The target was a NERD domain-containing protein from the archaeon Parvarchaeum; the sequence used may represent just one domain. The site was a surface of helices and neighbouring loops, with a mix of charged, aromatic and small hydrophobic side chains.

Target sequence: MAYFYVEPDKKKVDWKKFENDAAEVFEAFDYEVNRDVRFKTTRRFQIDFIASNEKRIFFIDCKDHSYIPPEKEYEFAKMQLLRAKNFKKLKTDSNQKNIIMLVTKYKTNSLLMHKAGIGSILSVDYESLPELLRNIHLYEDELFTF

Starting binder sequence: METFAELGERYARRLDSLFRQAEMLVGEGLERVEANPGDERAVRRVARMVAFYARLIERALEEYKEAIEELARAERQ

Modelled complex:
């Protein structure tokens, strides 16, 4: 069984509410959050939210799946990297570290994922997000930078 | 199939974990508030953290209620 999913009306969680709840955690750590960022370079892109401070800029993709297979998680991370790189084409230079992050609603086994190809992309469940942000300085030198 | 006792133990452990996490992070936030009188950002940060864990605990209790109801239905068959 690649994916188990508890059906129906009780699982209809407000997607906008989940995204907003995750964004509010970043605000609790004094990040400025821009939600539903839409832009165009080679094509149209959308980023769930971008959280930034003087040191870091996070490009966040929220996933409401009860289970994400590792190969699918990798695909999501590659797409978020594409979005973030295209967003940076529209911005001038900054000295902030650019961090790709997947935030999942349900527990996942991968905190630092993608040994192959992408390196140090964060995939963190929603419940673990505050502890991750409290300790982000411990990962900063290992994270993929662009 | 879980028994009612096993179900209760599983959710008790989940709630214990959430309360321990909240105690740590909210407690650290409160220490910063006390150490920095008048820092409104520190106060807002703690308040957001309290709200975050309140929502997680509420969801866990809702899931527990639903699990109890589901098990009770299964036991009647």
């Amino acid at each position: 069984m690649a994916y188990f999913y508890v059906e129906p009306d009780k699982k209809k969680v407000d997607w906008k509410k989940f995204e907003n709840d995750a964004a509010e955690v970043f605000e609790a750590f004094d990040y400025e959050v821009n939600r539903d960022v839409r832009f165009k370079t080679t094509r149209r892109f959308q980023i769930d939210f971008i959280a930034s401070n003087e040191k870091r800029i996070f490009f966040i993709d929220c996933k409401d799946h009860s289970y994400i297979p590792p190969e699918k998680e990798y695909e999501f991370a590659k797409m978020q990297l594409l979005r973030a790189k295209n967003f940076k084409k529209l911005k001038t230079d900054s000295n902030q570290k650019n961090i790709i992050m997947l935030v999942t609603k349900y527990k996942t086994n991968s905190l630092l994922m993608h040994k192959a190809g992408i390196g140090s992309i964060l995939s963190v469940d929603y419940e673990s997000l505050p502890e991750l942000l409290r300790n982000i300085h411990l990962y900063e030198d290992e994270l993929f930078t662009f | 199939m879980e028994t009612f006792a096993e179900l209760g133990e599983r959710y008790a452990r989940r709630l214990d974990s959430l309360f321990r996490q909240a105690e740590m992070l909210v407690g650290e936030g409160l220490e910063r508030v006390e150490a920095n009188p008048g820092d409104e950002r520190a106060v807002r940060r703690v308040a957001r953290m309290v709200a975050f864990y309140a929502r997680l605990i509420e969801r866990a209790l809702e899931e527990y209620k639903e699990a109890i109801e589901e098990l009770a239905r299964a036991e009647r068959q």

All structures and binding effects here were computed, and would need confirming by experiment. Each variant carried one binder substitution and was compared with the parent, the best design up to that point. The starting binder could not be placed on the target with confidence.

## Glu28 to Gln

Adding Glu28 to Gln to the binder's first helix was predicted to make binding weaker. The substitution removed a negative charge at nearly constant size. Neither design had a dependable pose, so no contact could be blamed.

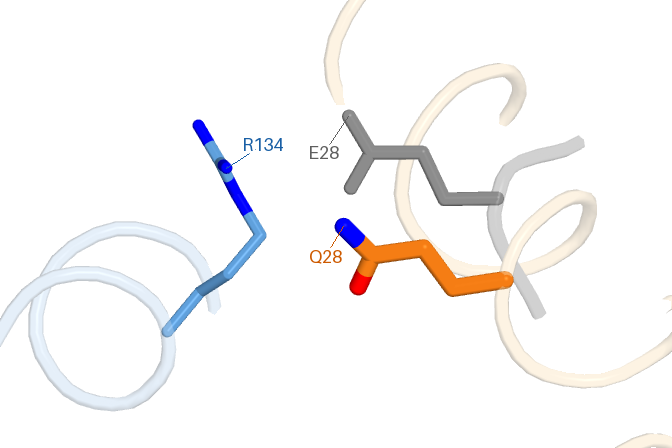
Binder Glu28 to Gln beside target Arg134, with the old side chain in gray, the new one in orange and target residues in blue. Here and below, any dashes link polar atoms that lie close in one sampled model; a bond that most other predictions lack is treated as absent in the text.

## Phe52 to Gly

For the Phe52 to Gly variant, altered in the second helix, the modelled interface bound worse. Glycine offers no side chain and tends to destabilize helices. Either could have mattered, but both poses were too uncertain to tell.

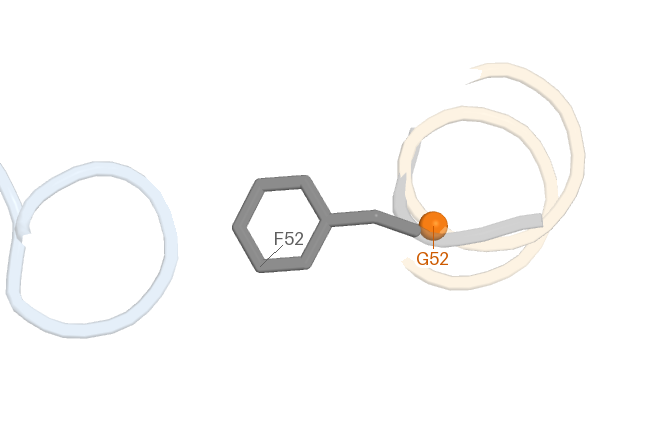
Binder Phe52 to Gly, with the old binder laid onto the new pose and no target residue near enough to draw.

## Met49 to Phe

The binder with Met49 to Phe, in the second helix, was expected to bind about as avidly as the parent. A flexible hydrophobic side chain became a rigid aromatic one, and the placement on the target remained unresolved.

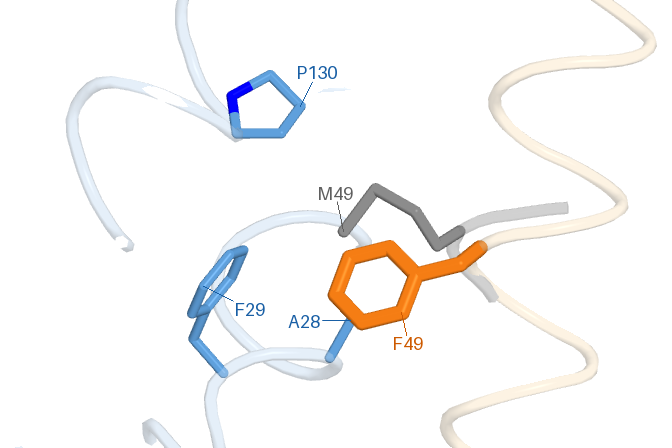
Binder Met49 to Phe with target Ala28, Phe29 and Pro130.

## Phe52 to Tyr

Introducing Phe52 to Tyr weakened predicted binding. Tyrosine kept the ring and added a hydroxyl, which is costly to bury without a partner. With no reliable pose on either side, that explanation remained a guess.

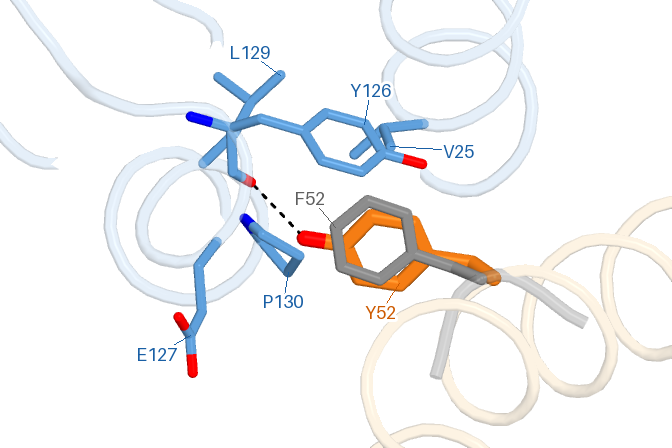
Binder Phe52 to Tyr with target Val25, Tyr126, Glu127, Leu129 and Pro130.

## Arg55 to His

With Arg55 to His in the second helix, the interface was computed to bind worse. Histidine is shorter than arginine and mostly uncharged, but neither design docked convincingly enough to reveal a lost interaction.

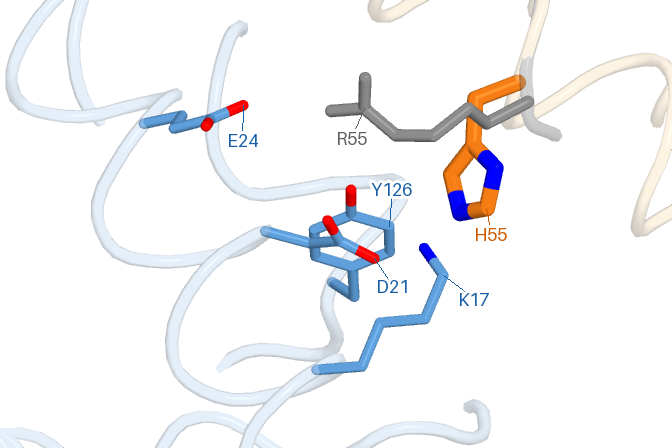
Binder Arg55 to His with target Lys17, Asp21, Glu24 and Tyr126.

## Glu66 to Asp

The binder carrying Glu66 to Asp, late in the second helix, was predicted to bind much like the parent. The charge stayed on a shorter side chain. The parent's contacts were uncertain, and the aspartate made no consistent contact with the target.

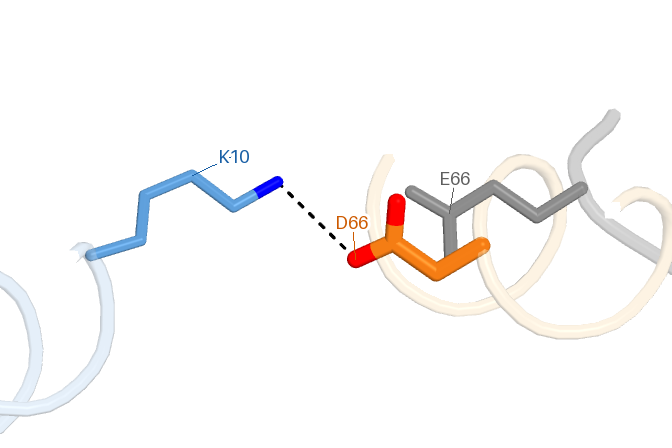
Binder Glu66 to Asp with target Lys10.

## Glu66 to Tyr

Adding Glu66 to Tyr made no real difference to expected binding. Exchanging the acid for a large aromatic group left the binder without a settled position on the target.

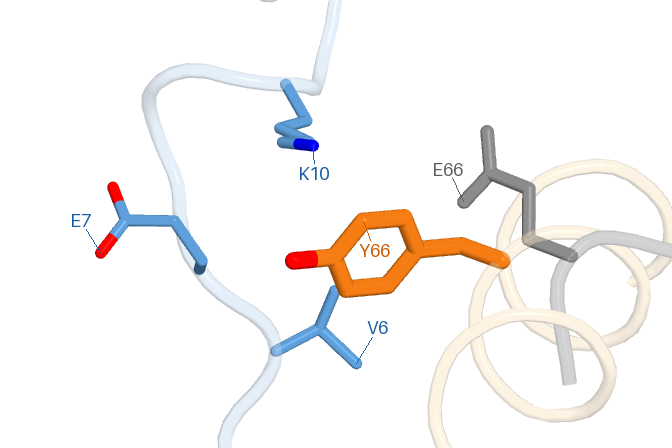
Binder Glu66 to Tyr with target Val6, Glu7 and Lys10.

## Glu28 to Tyr

The Glu28 to Tyr variant gave an interface predicted to bind worse. Like glutamine, tyrosine removed the charge, this time adding bulk. Both poses were again doubtful, leaving the cause unknown.

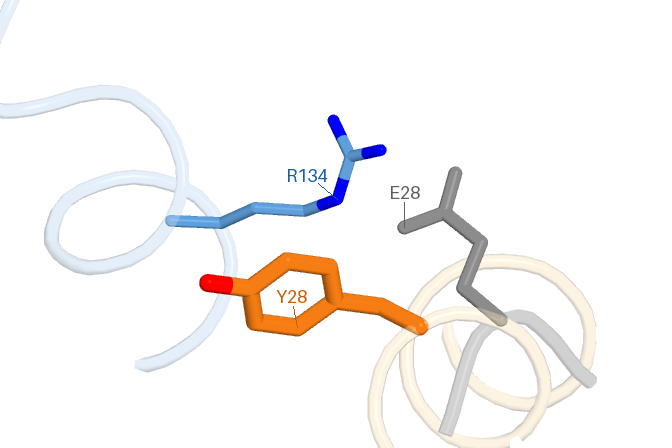
Binder Glu28 to Tyr with target Arg134.

## Glu66 to Arg

The binder with Glu66 to Arg was modelled as binding about as avidly as the parent. The pose stayed uncertain. Shortening, enlarging and reversing the charge had all had little effect, suggesting that this position contributed little in the starting binder.

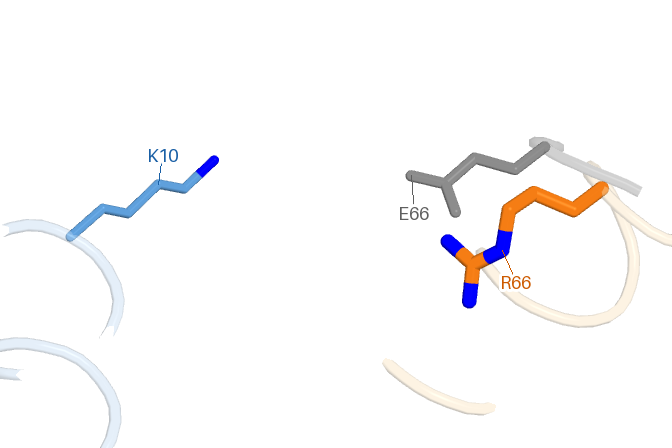
Binder Glu66 to Arg with target Lys10.

## Arg59 to Tyr

Putting Arg59 to Tyr into the second helix was predicted to make binding far tighter. Where the parent had lacked a trustworthy pose, the variant adopted a defined one. The tyrosine lay against target Phe18, Lys105 and Tyr126 and hydrogen-bonded to target Asp21.

Tyrosine probably suited this spot because its ring could meet both aromatic neighbours and the lysine's hydrocarbon stem while its hydroxyl served the acid. Arginine may also have been repelled by the lysine. This variant became the parent.

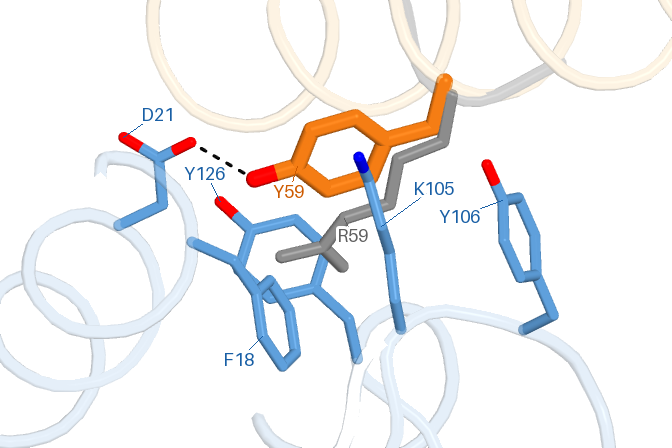
Binder Arg59 to Tyr, with the old binder laid onto the new pose, among target Phe18, Asp21, Lys105, Tyr106 and Tyr126.

## Leu56 to Ile

For Leu56 to Ile, in the second helix, the computed interface bound far worse. Both side chains rested against target Tyr126 and Glu127, so the contacts did not explain the drop. Isoleucine branches next to the backbone, and that shape may have fitted poorly here.

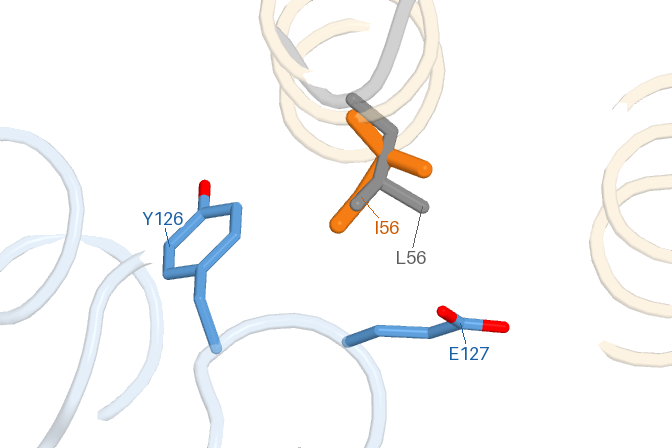
Binder Leu56 to Ile with target Tyr126 and Glu127.

## Gln21 to Leu

The binder with Gln21 to Leu, in the first helix, was expected to bind less avidly than the parent. Glutamine had only grazed target Glu127, and leucine kept no lasting contact. A polar group may have been preferable beside the acid, though so faint a contact was thin evidence.

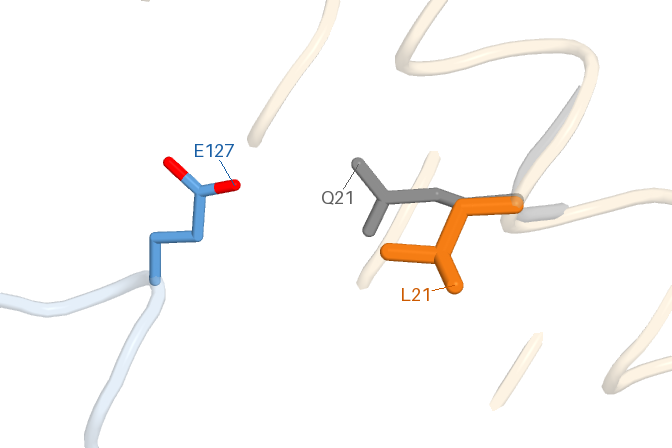
Binder Gln21 to Leu with target Glu127.

## Leu56 to Ala

Adding Leu56 to Ala left predicted binding about the same. Alanine still touched target Tyr126 but no longer reached Glu127. Elsewhere, binder Arg14 met target Lys107, binder Leu18 met target Glu127, and binder Arg45 formed a salt bridge with target Asp30. Binder Arg55 also escaped a close approach to the like-charged target Lys17.

These shifts may have offset the smaller side chain. Set beside isoleucine, the result suggested that shape mattered more than bulk here. The parent kept leucine.

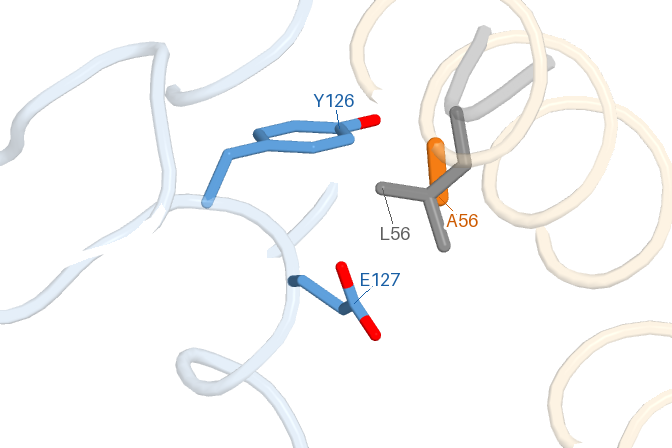
Binder Leu56 to Ala with target Tyr126 and Glu127.

## Phe52 to Val

In the Phe52 to Val variant, the interface was predicted to bind better. Phenylalanine had spanned target Val25, Tyr126, Glu127 and Pro130, whereas valine touched only Val25. The first helix made new contacts, with binder Arg14 and Leu18 reaching target Glu127 and binder Met24 reaching target Arg134. Binder Arg55 left target Tyr126, and binder Glu62 lost its salt bridge to target Lys105.

A compact hydrophobic group may have let the first helix settle closer while still covering target Val25. That would fit the earlier losses with glycine and tyrosine, although those were tested in the poorly placed starting binder. Val52 joined Tyr59 in the parent.

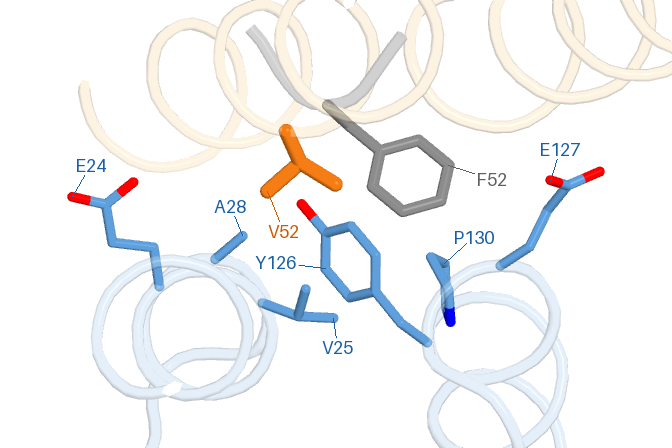
Binder Phe52 to Val with target Glu24, Val25, Ala28, Tyr126, Glu127 and Pro130.

## Glu28 to Pro

The binder with Glu28 to Pro was computed to bind about as avidly as the parent. The glutamate's salt bridge to target Arg134 disappeared, proline made no stable contact, and binder Arg48 lost touch with target Glu27. The contacts did not explain why these losses were tolerated. The salt bridge appeared dispensable, so charge alone could not account for all the results at this position. Glutamate was retained.

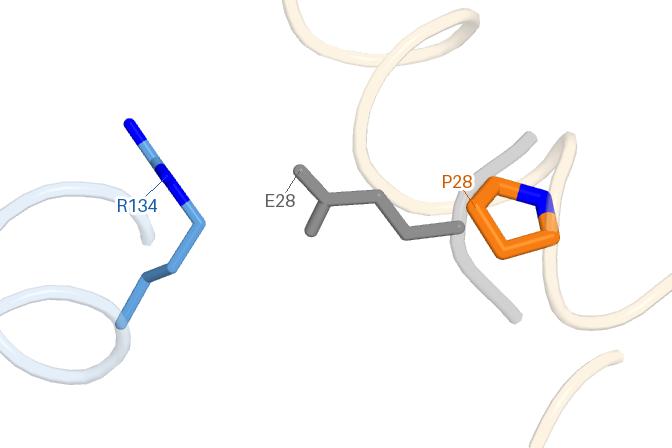
Binder Glu28 to Pro with target Arg134.

## Arg45 to Leu

Adding Arg45 to Leu, early in the second helix, tightened predicted binding. Arginine had leaned on target Asp30 without a salt bridge; leucine kept that contact and also covered target Ala28. Binder Leu25 gained contact with target Phe29 and binder Arg48 formed a salt bridge with target Glu27, while binder Glu63 parted from target Tyr106.

Leucine probably matched the small nonpolar surface of the alanine better than a long charged side chain did. The substitution was carried forward.

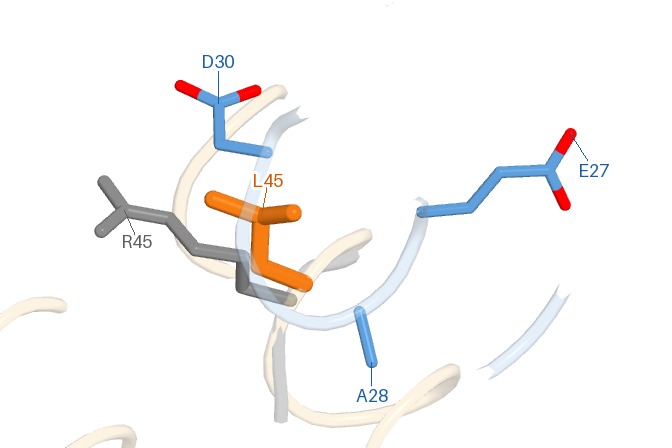
Binder Arg45 to Leu with target Glu27, Ala28 and Asp30.

## Final design

The best design combined Arg59 to Tyr, Phe52 to Val and Arg45 to Leu. It had a confidently modelled interface and was predicted to bind far better than the starting binder.

Final binder sequence: METFAELGERYARRLDSLFRQAEMLVGEGLERVEANPGDERAVRLVARMVAVYARLIEYALEEYKEAIEELARAERQ

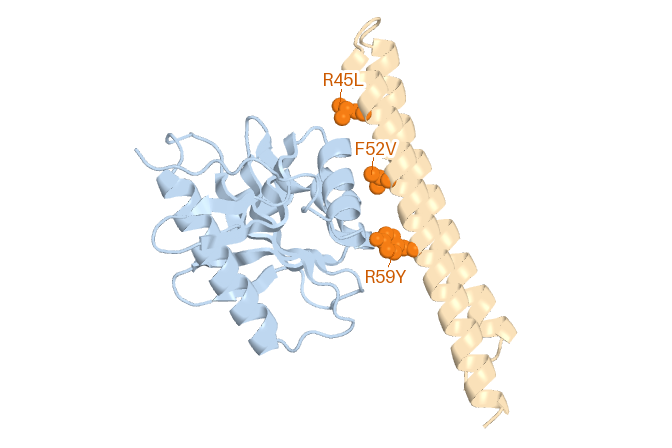
The final complex, with the target in pale blue, the binder in pale orange and the substituted side chains as orange spheres.

## What the target wants

The predictions favored a tyrosine at binder position 59, seated among target Phe18, Lys105 and Tyr126 and hydrogen-bonded to Asp21. Along the same helix, they favored a small hydrophobic residue at 52 against target Val25, and leucine at 45 over target Ala28. Binder Met49, Tyr53 and Leu56 extended this nonpolar face across target Phe29, Pro130 and Tyr126, with alanine tolerated at 56.

Charged partners bordered that face in the final model. Binder Arg14, Arg41, Arg48 and Arg55 paired with target Glu127, Asp30, Glu27 and Asp21, respectively, although Arg55 also sat near the like-charged Lys17. Binder Leu18 lay against target Glu127, and binder Met24, Leu25 and Glu28 gathered at target Arg134. Most of these supporting positions were never varied.

The predictions argued against isoleucine at binder position 56, leucine at 21 and an aromatic ring at 52. Less certainly, given the unresolved poses, they also disfavored glycine at 52, histidine at 55, and glutamine or tyrosine at 28.